Engineer: The target is an HMA domain-containing protein from Spiroplasma: MNKEIRIYIDALDCASCAVTIDKTMQRLNIQDYNVLIPLKEVQISFDEQIVSEKNILGKLKKAGYKGEIIND

The starting antibody Fv, numbered sequentially along its heavy (H:) and light (L:) chains, is: VH: QVQLQQPGAELVKPGASVKMSCKASGYTFTSYAMTWVKQRPGQGLEWIGDIYIREDVENYNEKFKSKATLTVDTSSSTAYMQLRSLTSEDSAVYYCARYPYYIFISSDDEDYWGQGTSVTVSS VL: DIVLTQSPVSLAVSLGQRATISCRASESFLYISRKYHYWYQQKPGQAPKLLIYRASTLASGIPARFSGSGSRTDFTLTIHPVEADDVATYYCQQTIYSPPTFGGGTKLEIK

Predicted starting complex, target first:
């Protein structure tokens, strides 16, 4: 029952950005994700029963990495 | 099966340019990044750059920014690298490699490499 | 550019023994998350082949006698037991700091 989202984050432009995002994912107990600095994207697979899309976006925003869901 | 086909060898003169190909088959060409790597004889590996094909985003190692140009032709599933102003320092094997960047595309994502194009720059 | 120093530069190991290859970023303030660290094997005349990604996860088809460990600035590839097919050069790679860089390589031979 995993949901998959792509998040565009305009502030994602350096290695230290990726470190902060990695720590945010750890705090959310999310293991299945990909940080793509060249695209300014984070791609996430998560269990909707454990964590919500809103919670993910909110935690990223609090860490300084406000993002928008990409519709493919 | 995934294949990346490169020409085996290019012999070129100093100061000239060469454009080498990397023809992809066995997968959806636009769903992966294409990476280019240099290896001089008996030496290690250097990342030249990559191209995110669907997004049309190119990234270069600053060392190669004035040397290499990465392009693609999606109609023929072929990536290209052009090297210009060739010198003896450019004599090397050049690899293309498929770069997985979407976690949702395939459960069997792994790097695939071409066999390499050996460029020899001689007068 | 981030320099990855591999040690040793070459080693000879008896069949059935353990080979240990180190990959270290030279600047202690660097942080290479395990997610962005890779190991490759390259045999003469061939392209590199991915062995390990995310510092410790085996790539498809890679035998369990290969293992990876480490974090931040220090990473290790272990081959145990060493087999004749393992004669190759091994490279580490980081991809979080631009540009991505490879270690200088470690040649493994059978003693």
């Amino acid at each position: 029952m995993n949901k998959e989202i792509r998040i565009y984050i305009d502030a994602l432009d350096c290695a230290s950005c990726a470190v902060t995002i990695d720590k945010t994912m750890q705090r959310l107990n999310i293991q299945d994700y990909n940080v793509l600095i060249p695209l300014k994207e984070v791609q996430i697979s998560f269990d909707e029963q454990i964590v919500s899309e809103k919670n993910i976006l909110g935690k990223l925003k609090k860490a300084g990495y406000k993002g928008e869901i990409i519709n493919d | 099966q995934v294949q990346l086909q490169q020409p085996g060898a290019e012999l070129v003169k100093p100061g000239a340019s060469v454009k080498m190909s990397c023809k992809a088959s066995g997968y959806t060409f636009t769903s992966y990044a294409m990476t280019w790597v240099k290896q001089r004889p008996g030496q290690g590996l250097e990342w030249i750059g990559d191209i995110y094909i669907r997004e049309d985003v190119e990234n270069y190692n600053e060392k190669f920014k004035s040397k290499a140009t990465l392009t693609v032709d999606t109609s023929s599933s072929t990536a290209y690298m052009q090297l210009r102003s060739l010198t003896s320092e450019d004599s090397a094997v050049y690899y293309c490699a498929r770069y997985p960047y979407y976690i949702f595309i395939s459960s069997d994502d792994e790097d695939y490499w071409g066999q390499g194009t050996s460029v020899t720059v001689s007068s | 550019d981030i320099v990855l120093t591999q040690s040793p530069v070459s080693l000879a190991v008896s069949l059935g023994q353990r080979a240990t290859i180190s990959c270290r970023a030279s600047e202690s303030f660097l942080y290479i998350s395990r997610k962005y660290h890779y190991w490759y094997q390259q045999k003469p005349g061939q392209a590199p082949k991915l062995l390990i990604y995310r510092a410790s996860t085996l790539a498809s088809g890679i035998p369990a006698r290969f293992s990876g460990s480490g974090s931040r600035t220090d990473f290790t590839l272990t081959i145990h037991p060493v087999e004749a097919d393992d004669v190759a050069t091994y490279y580490c790679q980081q991809t979080i700091y631009s540009p991505p860089t490879f270690g200088g390589g470690t040649k493994l031979e059978i003693k």

Analyst: All structures and binding outcomes here come from computation, not from experimental measurement.

Engineer: What does H:tyrosine 101 to aspartate do in CDR-H3?

Analyst: It is predicted to destabilize the complex. H:Tyr101 makes a backbone hydrogen bond to target Asn34, and the variant cannot be placed reliably. Aspartate keeps the backbone groups, so the lost ring or added charge may be responsible.

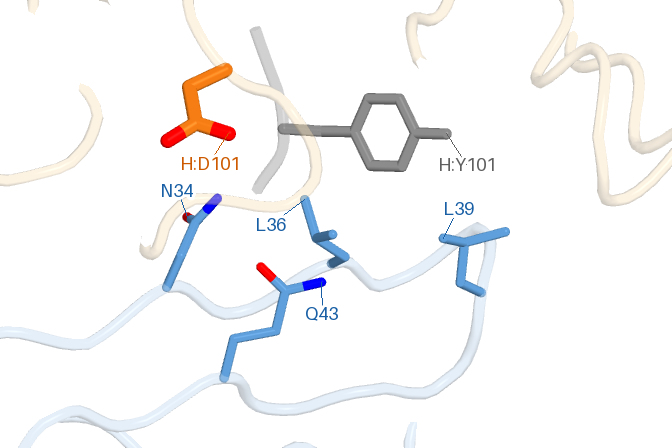
H:tyrosine 101 to aspartate near target Asn34, Leu36 and Leu39, with the old side chain gray, the new one orange and target residues blue. Here and below, any dashes link polar atoms that lie close in one sampled model; a bond that most other predictions lack is treated as absent in the text.

Engineer: What about H:glutamate 55 to histidine with L:lysine 35 to histidine?

Analyst: Predicted stability is about unchanged, so the incumbent, our best design so far, stays. In CDR-H2, position 55 trades a salt bridge with target Arg6 and contact with Leu39 for packing against Tyr8 and Ile70, and escapes the like charge of Glu41. In CDR-L1, L:His35 preserves lysine's packing and hydrogen bond at target Tyr33. The binder shifts, and gains and losses may cancel.

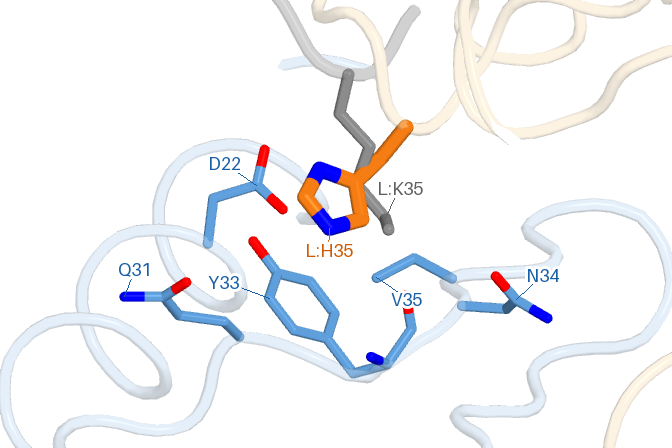
L:lysine 35 to histidine near target Gln31, Tyr33 and Asn34.

Engineer: And L:arginine 34 to serine with L:isoleucine 96 to leucine?

Analyst: The pair is predicted to stabilize the complex and becomes the incumbent. Position 34 in CDR-L1 has no persistent target contact either way. In CDR-L3, L:Leu96 retains helical target Ala15 but loses Ala18. These contacts don't explain the gain, and neither substitution can be credited alone.

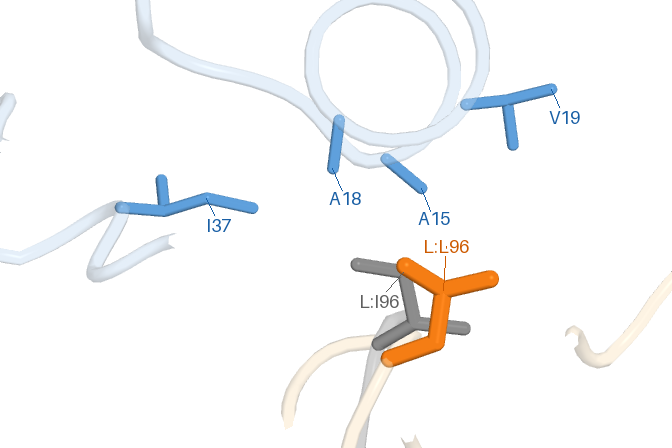
L:isoleucine 96 to leucine near target Ala15, Ala18 and Val19.

Engineer: How does H:isoleucine 103 to histidine fare with L:lysine 35 to isoleucine?

Analyst: The complex is predicted to be about as stable, and neither is kept. H:Ile103 only grazes target Asn34 and Gln43, whereas histidine makes a backbone hydrogen bond to Gln43. L:Ile35 still lies against target Tyr33 but cannot hydrogen-bond to its backbone, so one bond may offset the other.

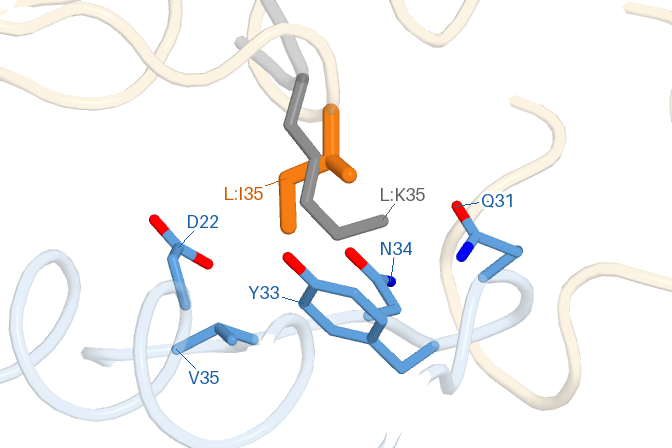
L:lysine 35 to isoleucine near target Tyr33 and Val35.

Engineer: What happens with H:tyrosine 52 to valine?

Analyst: This is predicted to destabilize the complex greatly. H:Tyr52 in CDR-H2 rests on target Pro38 and Leu39, and the variant has no dependable binding position. Valine is hydrophobic but probably too small to replace the ring.

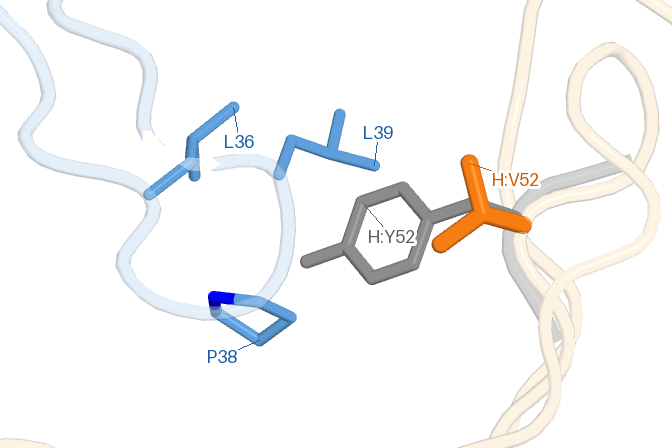
H:tyrosine 52 to valine, overlaid on the earlier pose, near target Pro38 and Leu39.

Engineer: Take H:valine 57 to histidine with L:lysine 35 to aspartate.

Analyst: Together they are predicted to destabilize the complex severely, leaving its arrangement uncertain. H:Val57 ordinarily contacts target Leu39, and L:Lys35 engages Tyr33. Histidine may crowd the former, or aspartate may suffer near target Asp22 and Asp32; this step cannot separate them.

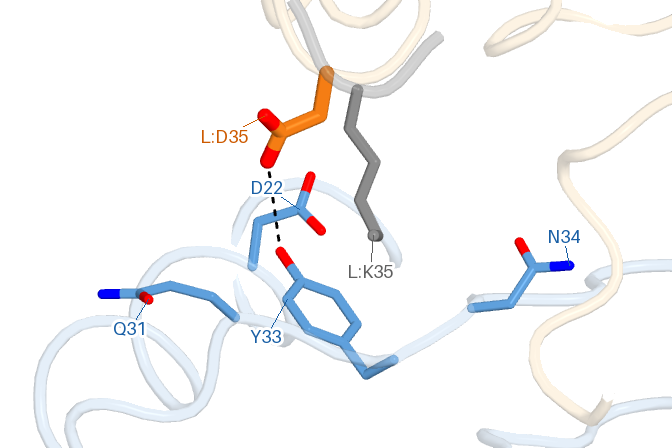
L:lysine 35 to aspartate near target Asp22 and Tyr33.

Engineer: What of L:tyrosine 36 to methionine with L:arginine 54 to serine?

Analyst: They are predicted to destabilize the complex. L:Tyr36 hydrogen-bonds to target Asp22, and L:Arg54 in CDR-L2 forms a salt bridge with Asp32. No reliable placement emerges, plausibly because methionine lacks the hydroxyl and serine lacks the charge.

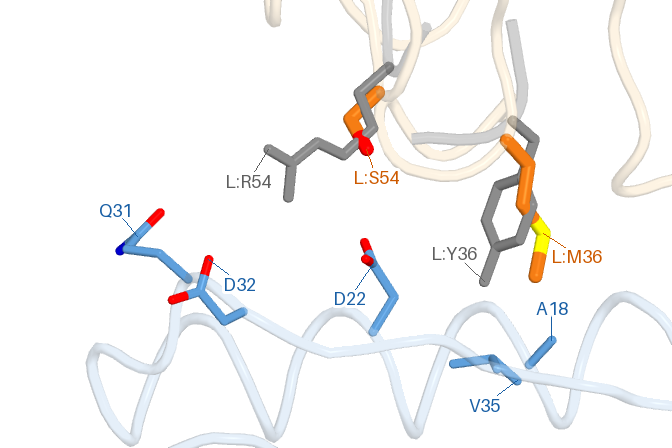
L:tyrosine 36 to methionine and L:arginine 54 to serine near target Asp22 and Asp32.

Engineer: And L:serine 33 to asparagine?

Analyst: Predicted stability holds level, and serine stays. Both small polar residues merely brush target Asp22, suggesting a peripheral position.

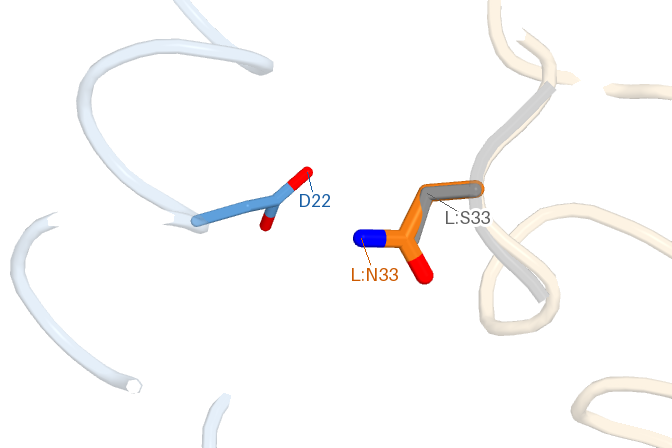
L:serine 33 to asparagine near target Asp22.

Engineer: What does H:proline 100 to lysine do?

Analyst: It is predicted to stabilize the complex and joins the incumbent. Neither residue touches the target consistently, but H:Ile103 gains packing and a backbone hydrogen bond at target Gln43, and H:Phe104 reaches Arg6. H:Glu55 loses both its Arg6 salt bridge and its unfavorable proximity to Glu41. Removing proline's constraint may let CDR-H3 settle against the target's strands.

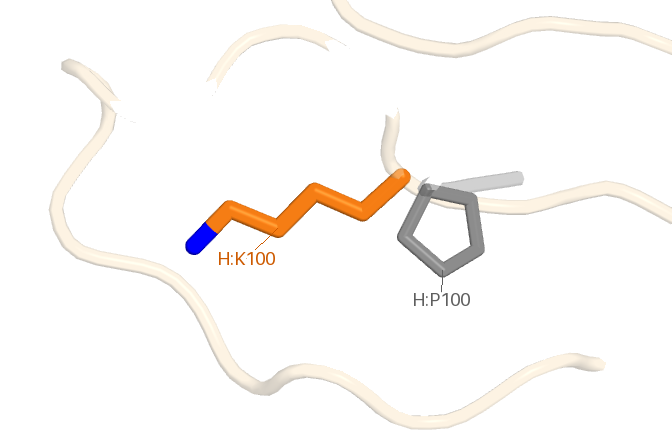
H:proline 100 to lysine, with no target residue close enough to draw.

Engineer: How about L:tyrosine 36 to isoleucine?

Analyst: Alone, it is predicted to destabilize the complex sharply. The incumbent's tyrosine both lies against and hydrogen-bonds to target Asp22, while the variant's placement is unresolved. Like methionine, isoleucine offers the carboxylate no donor, suggesting that the hydroxyl-bearing ring matters.

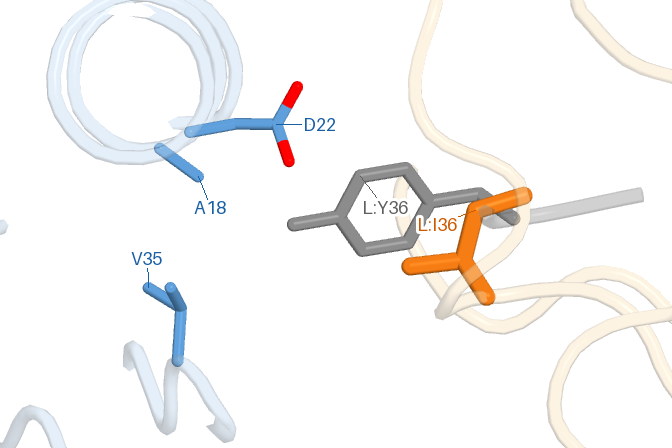
L:tyrosine 36 to isoleucine near target Ala18, Asp22 and Val35.

Engineer: Consider H:tyrosine 52 to methionine with L:tyrosine 31 to alanine.

Analyst: This step is predicted to destabilize the complex greatly, and yields no trustworthy arrangement. It removes one ring from target Pro38 and Leu39 and another, in CDR-L1, from Val19. Either loss of hydrophobic cover could be responsible.

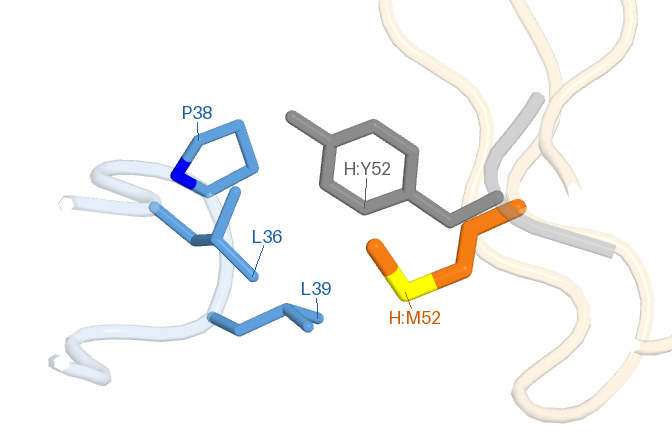
H:tyrosine 52 to methionine, overlaid on the earlier pose, near target Pro38 and Leu39.

Engineer: And L:tyrosine 31 to glutamine with L:leucine 96 to phenylalanine?

Analyst: These are predicted to destabilize the complex by a wide margin. L:Gln31 loses target Val19, while L:Phe96 contacts Ala18 and Val19 instead of Ala15. L:Tyr36 also lets go of Asp22, so the relocated bulk may disturb the light chain's fit against the helix.

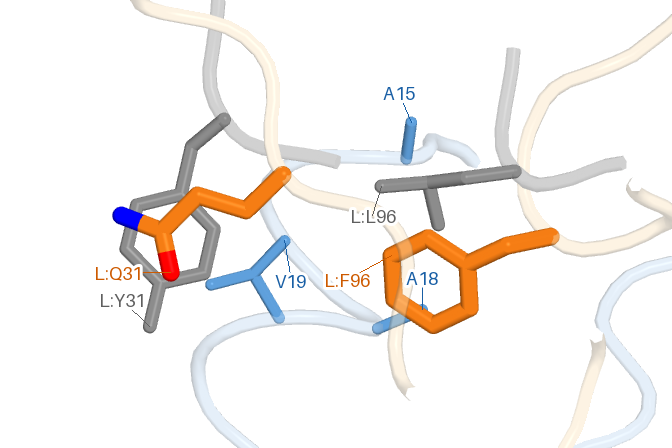
L:tyrosine 31 to glutamine and L:leucine 96 to phenylalanine near target Ala15, Ala18 and Val19.

Engineer: What about H:tyrosine 52 to lysine with L:lysine 35 to arginine?

Analyst: The combination is predicted to destabilize the complex heavily. H:Lys52 gains a salt bridge with target Glu41 and a hydrogen bond to Leu39's backbone, but loses Pro38. L:Arg35 adds hydrogen bonds to target Gln31 and Tyr33. However, the binder shifts, H:Glu55 and H:Val57 leave Leu39, and H:Tyr101 loses its bond to Asn34. Added polar contacts apparently cannot replace the original fit.

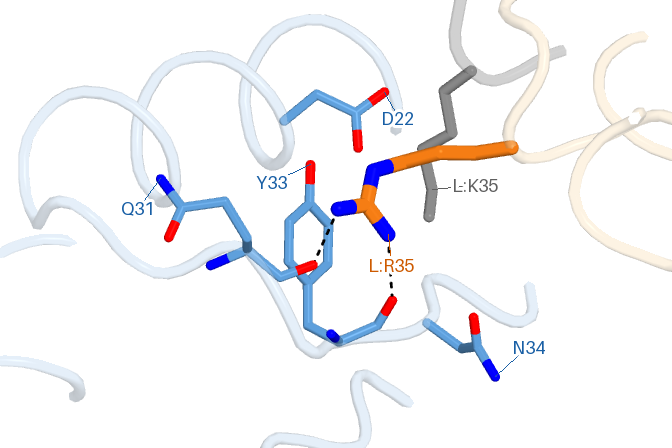
L:lysine 35 to arginine near target Gln31 and Tyr33.

Engineer: What follows from H:tyrosine 102 to serine?

Analyst: It is predicted to stabilize the complex, giving a new incumbent. Tyrosine leans on target Gln43, which serine scarcely reaches. H:Tyr101 gains contact with target Leu39, while H:Ile103 loses Asn34. The smaller side chain may give its neighbor room to pack.

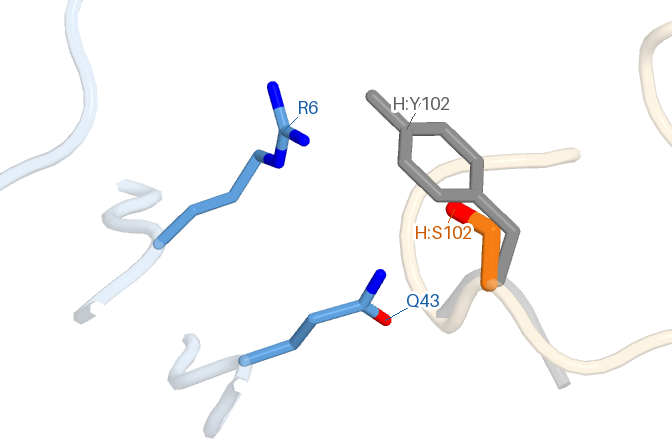
H:tyrosine 102 to serine near target Arg6 and Gln43.

Engineer: And H:tyrosine 101 to proline?

Analyst: That is predicted to destabilize the complex substantially. Tyrosine now covers target Leu36 and Leu39 besides bonding to Asn34. Proline, with no backbone NH, only skims Asn34, and H:Ile103 loses its bond to Gln43. Together with the aspartate result, this suggests that the ring matters, and perhaps the backbone geometry too.

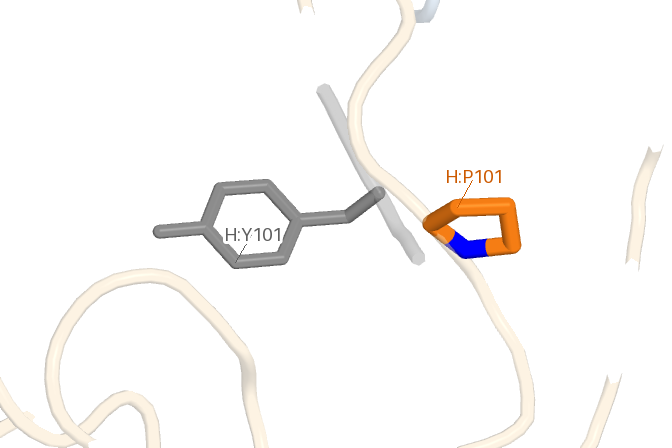
H:tyrosine 101 to proline, with the old binder overlaid on the new pose and no target residue close enough to draw.

Engineer: How do H:tyrosine 52 to arginine and H:valine 57 to threonine fare?

Analyst: They are predicted to destabilize the complex markedly, with no clear binding geometry. Both original residues cover target Pro38 and Leu39, and more polar replacements probably suit that hydrophobic patch poorly.

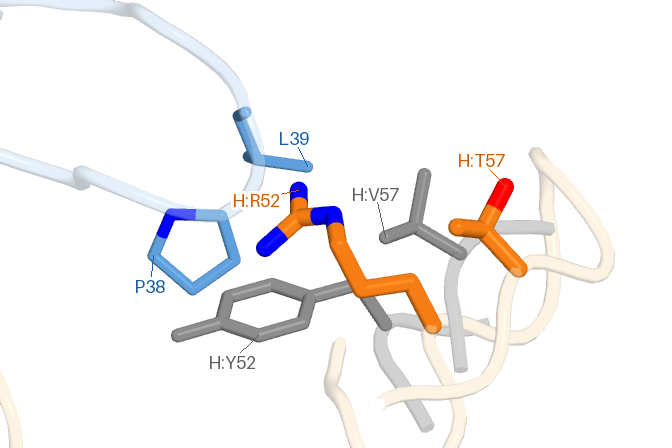
H:tyrosine 52 to arginine and H:valine 57 to threonine, overlaid on the earlier pose, near target Pro38 and Leu39.

Engineer: What about H:asparagine 59 to proline with H:tyrosine 99 to glutamine?

Analyst: This pair is predicted to stabilize the complex and is kept. H:Pro59 in CDR-H2 meets target Pro38 as asparagine did, and position 99 in CDR-H3 makes no lasting target contact either way. The contacts leave the gain unexplained, though either substitution could alter loop shape.

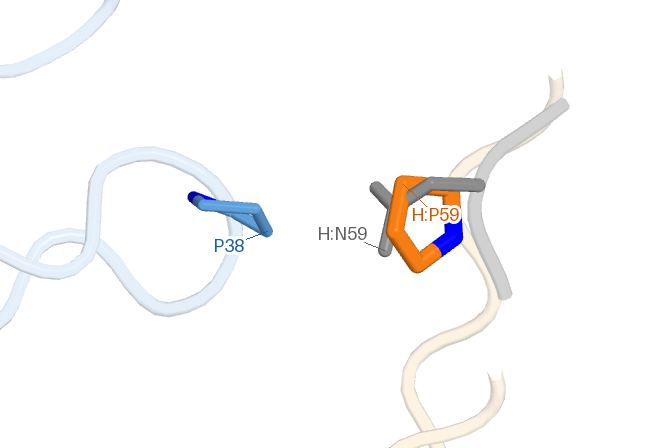
H:asparagine 59 to proline near target Pro38.

Engineer: Which design comes out best?

Analyst: This incumbent, carrying H:Pro59, H:Gln99, H:Lys100, H:Ser102, L:Ser34 and L:Leu96. Its interface is modelled confidently, and the complex is predicted to be far more stable than the starting one.

Its sequence is: VH: QVQLQQPGAELVKPGASVKMSCKASGYTFTSYAMTWVKQRPGQGLEWIGDIYIREDVEPYNEKFKSKATLTVDTSSSTAYMQLRSLTSEDSAVYYCARQKYSIFISSDDEDYWGQGTSVTVSS VL: DIVLTQSPVSLAVSLGQRATISCRASESFLYISSKYHYWYQQKPGQAPKLLIYRASTLASGIPARFSGSGSRTDFTLTIHPVEADDVATYYCQQTLYSPPTFGGGTKLEIK

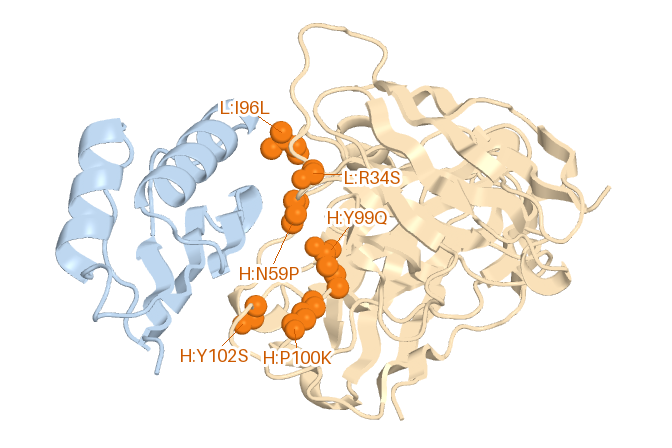
The final complex, with the target pale blue, the binder pale orange and side chains differing from the start as orange spheres.

Engineer: What does this target want from a binder?

Analyst: The predictions favor hydrophobic cover over target Leu36, Pro38 and Leu39, from tyrosines at H:52 and H:101 supported by H:Val57 and H:Pro59. Along the strands, they favor backbone hydrogen bonds from H:Tyr101 to target Asn34 and H:Ile103 to Gln43, with aromatic H:Phe104 covering Glu4 through Arg6. On the helix, they favor L:Tyr36 donating to target Asp22, L:Tyr31 over Val19, and L:Leu96 and L:Tyr97 at Ala15.

L:Lys35 lies against target Tyr33, and histidine or isoleucine there appears tolerable, though only in paired substitutions. Predicted gains come largely from positions with little direct contact, including lysine at H:100 and small serine at H:102. The predictions argue against replacing the tyrosines at H:52, H:101 and L:36, and against trading hydrophobic fit for extra charged contacts.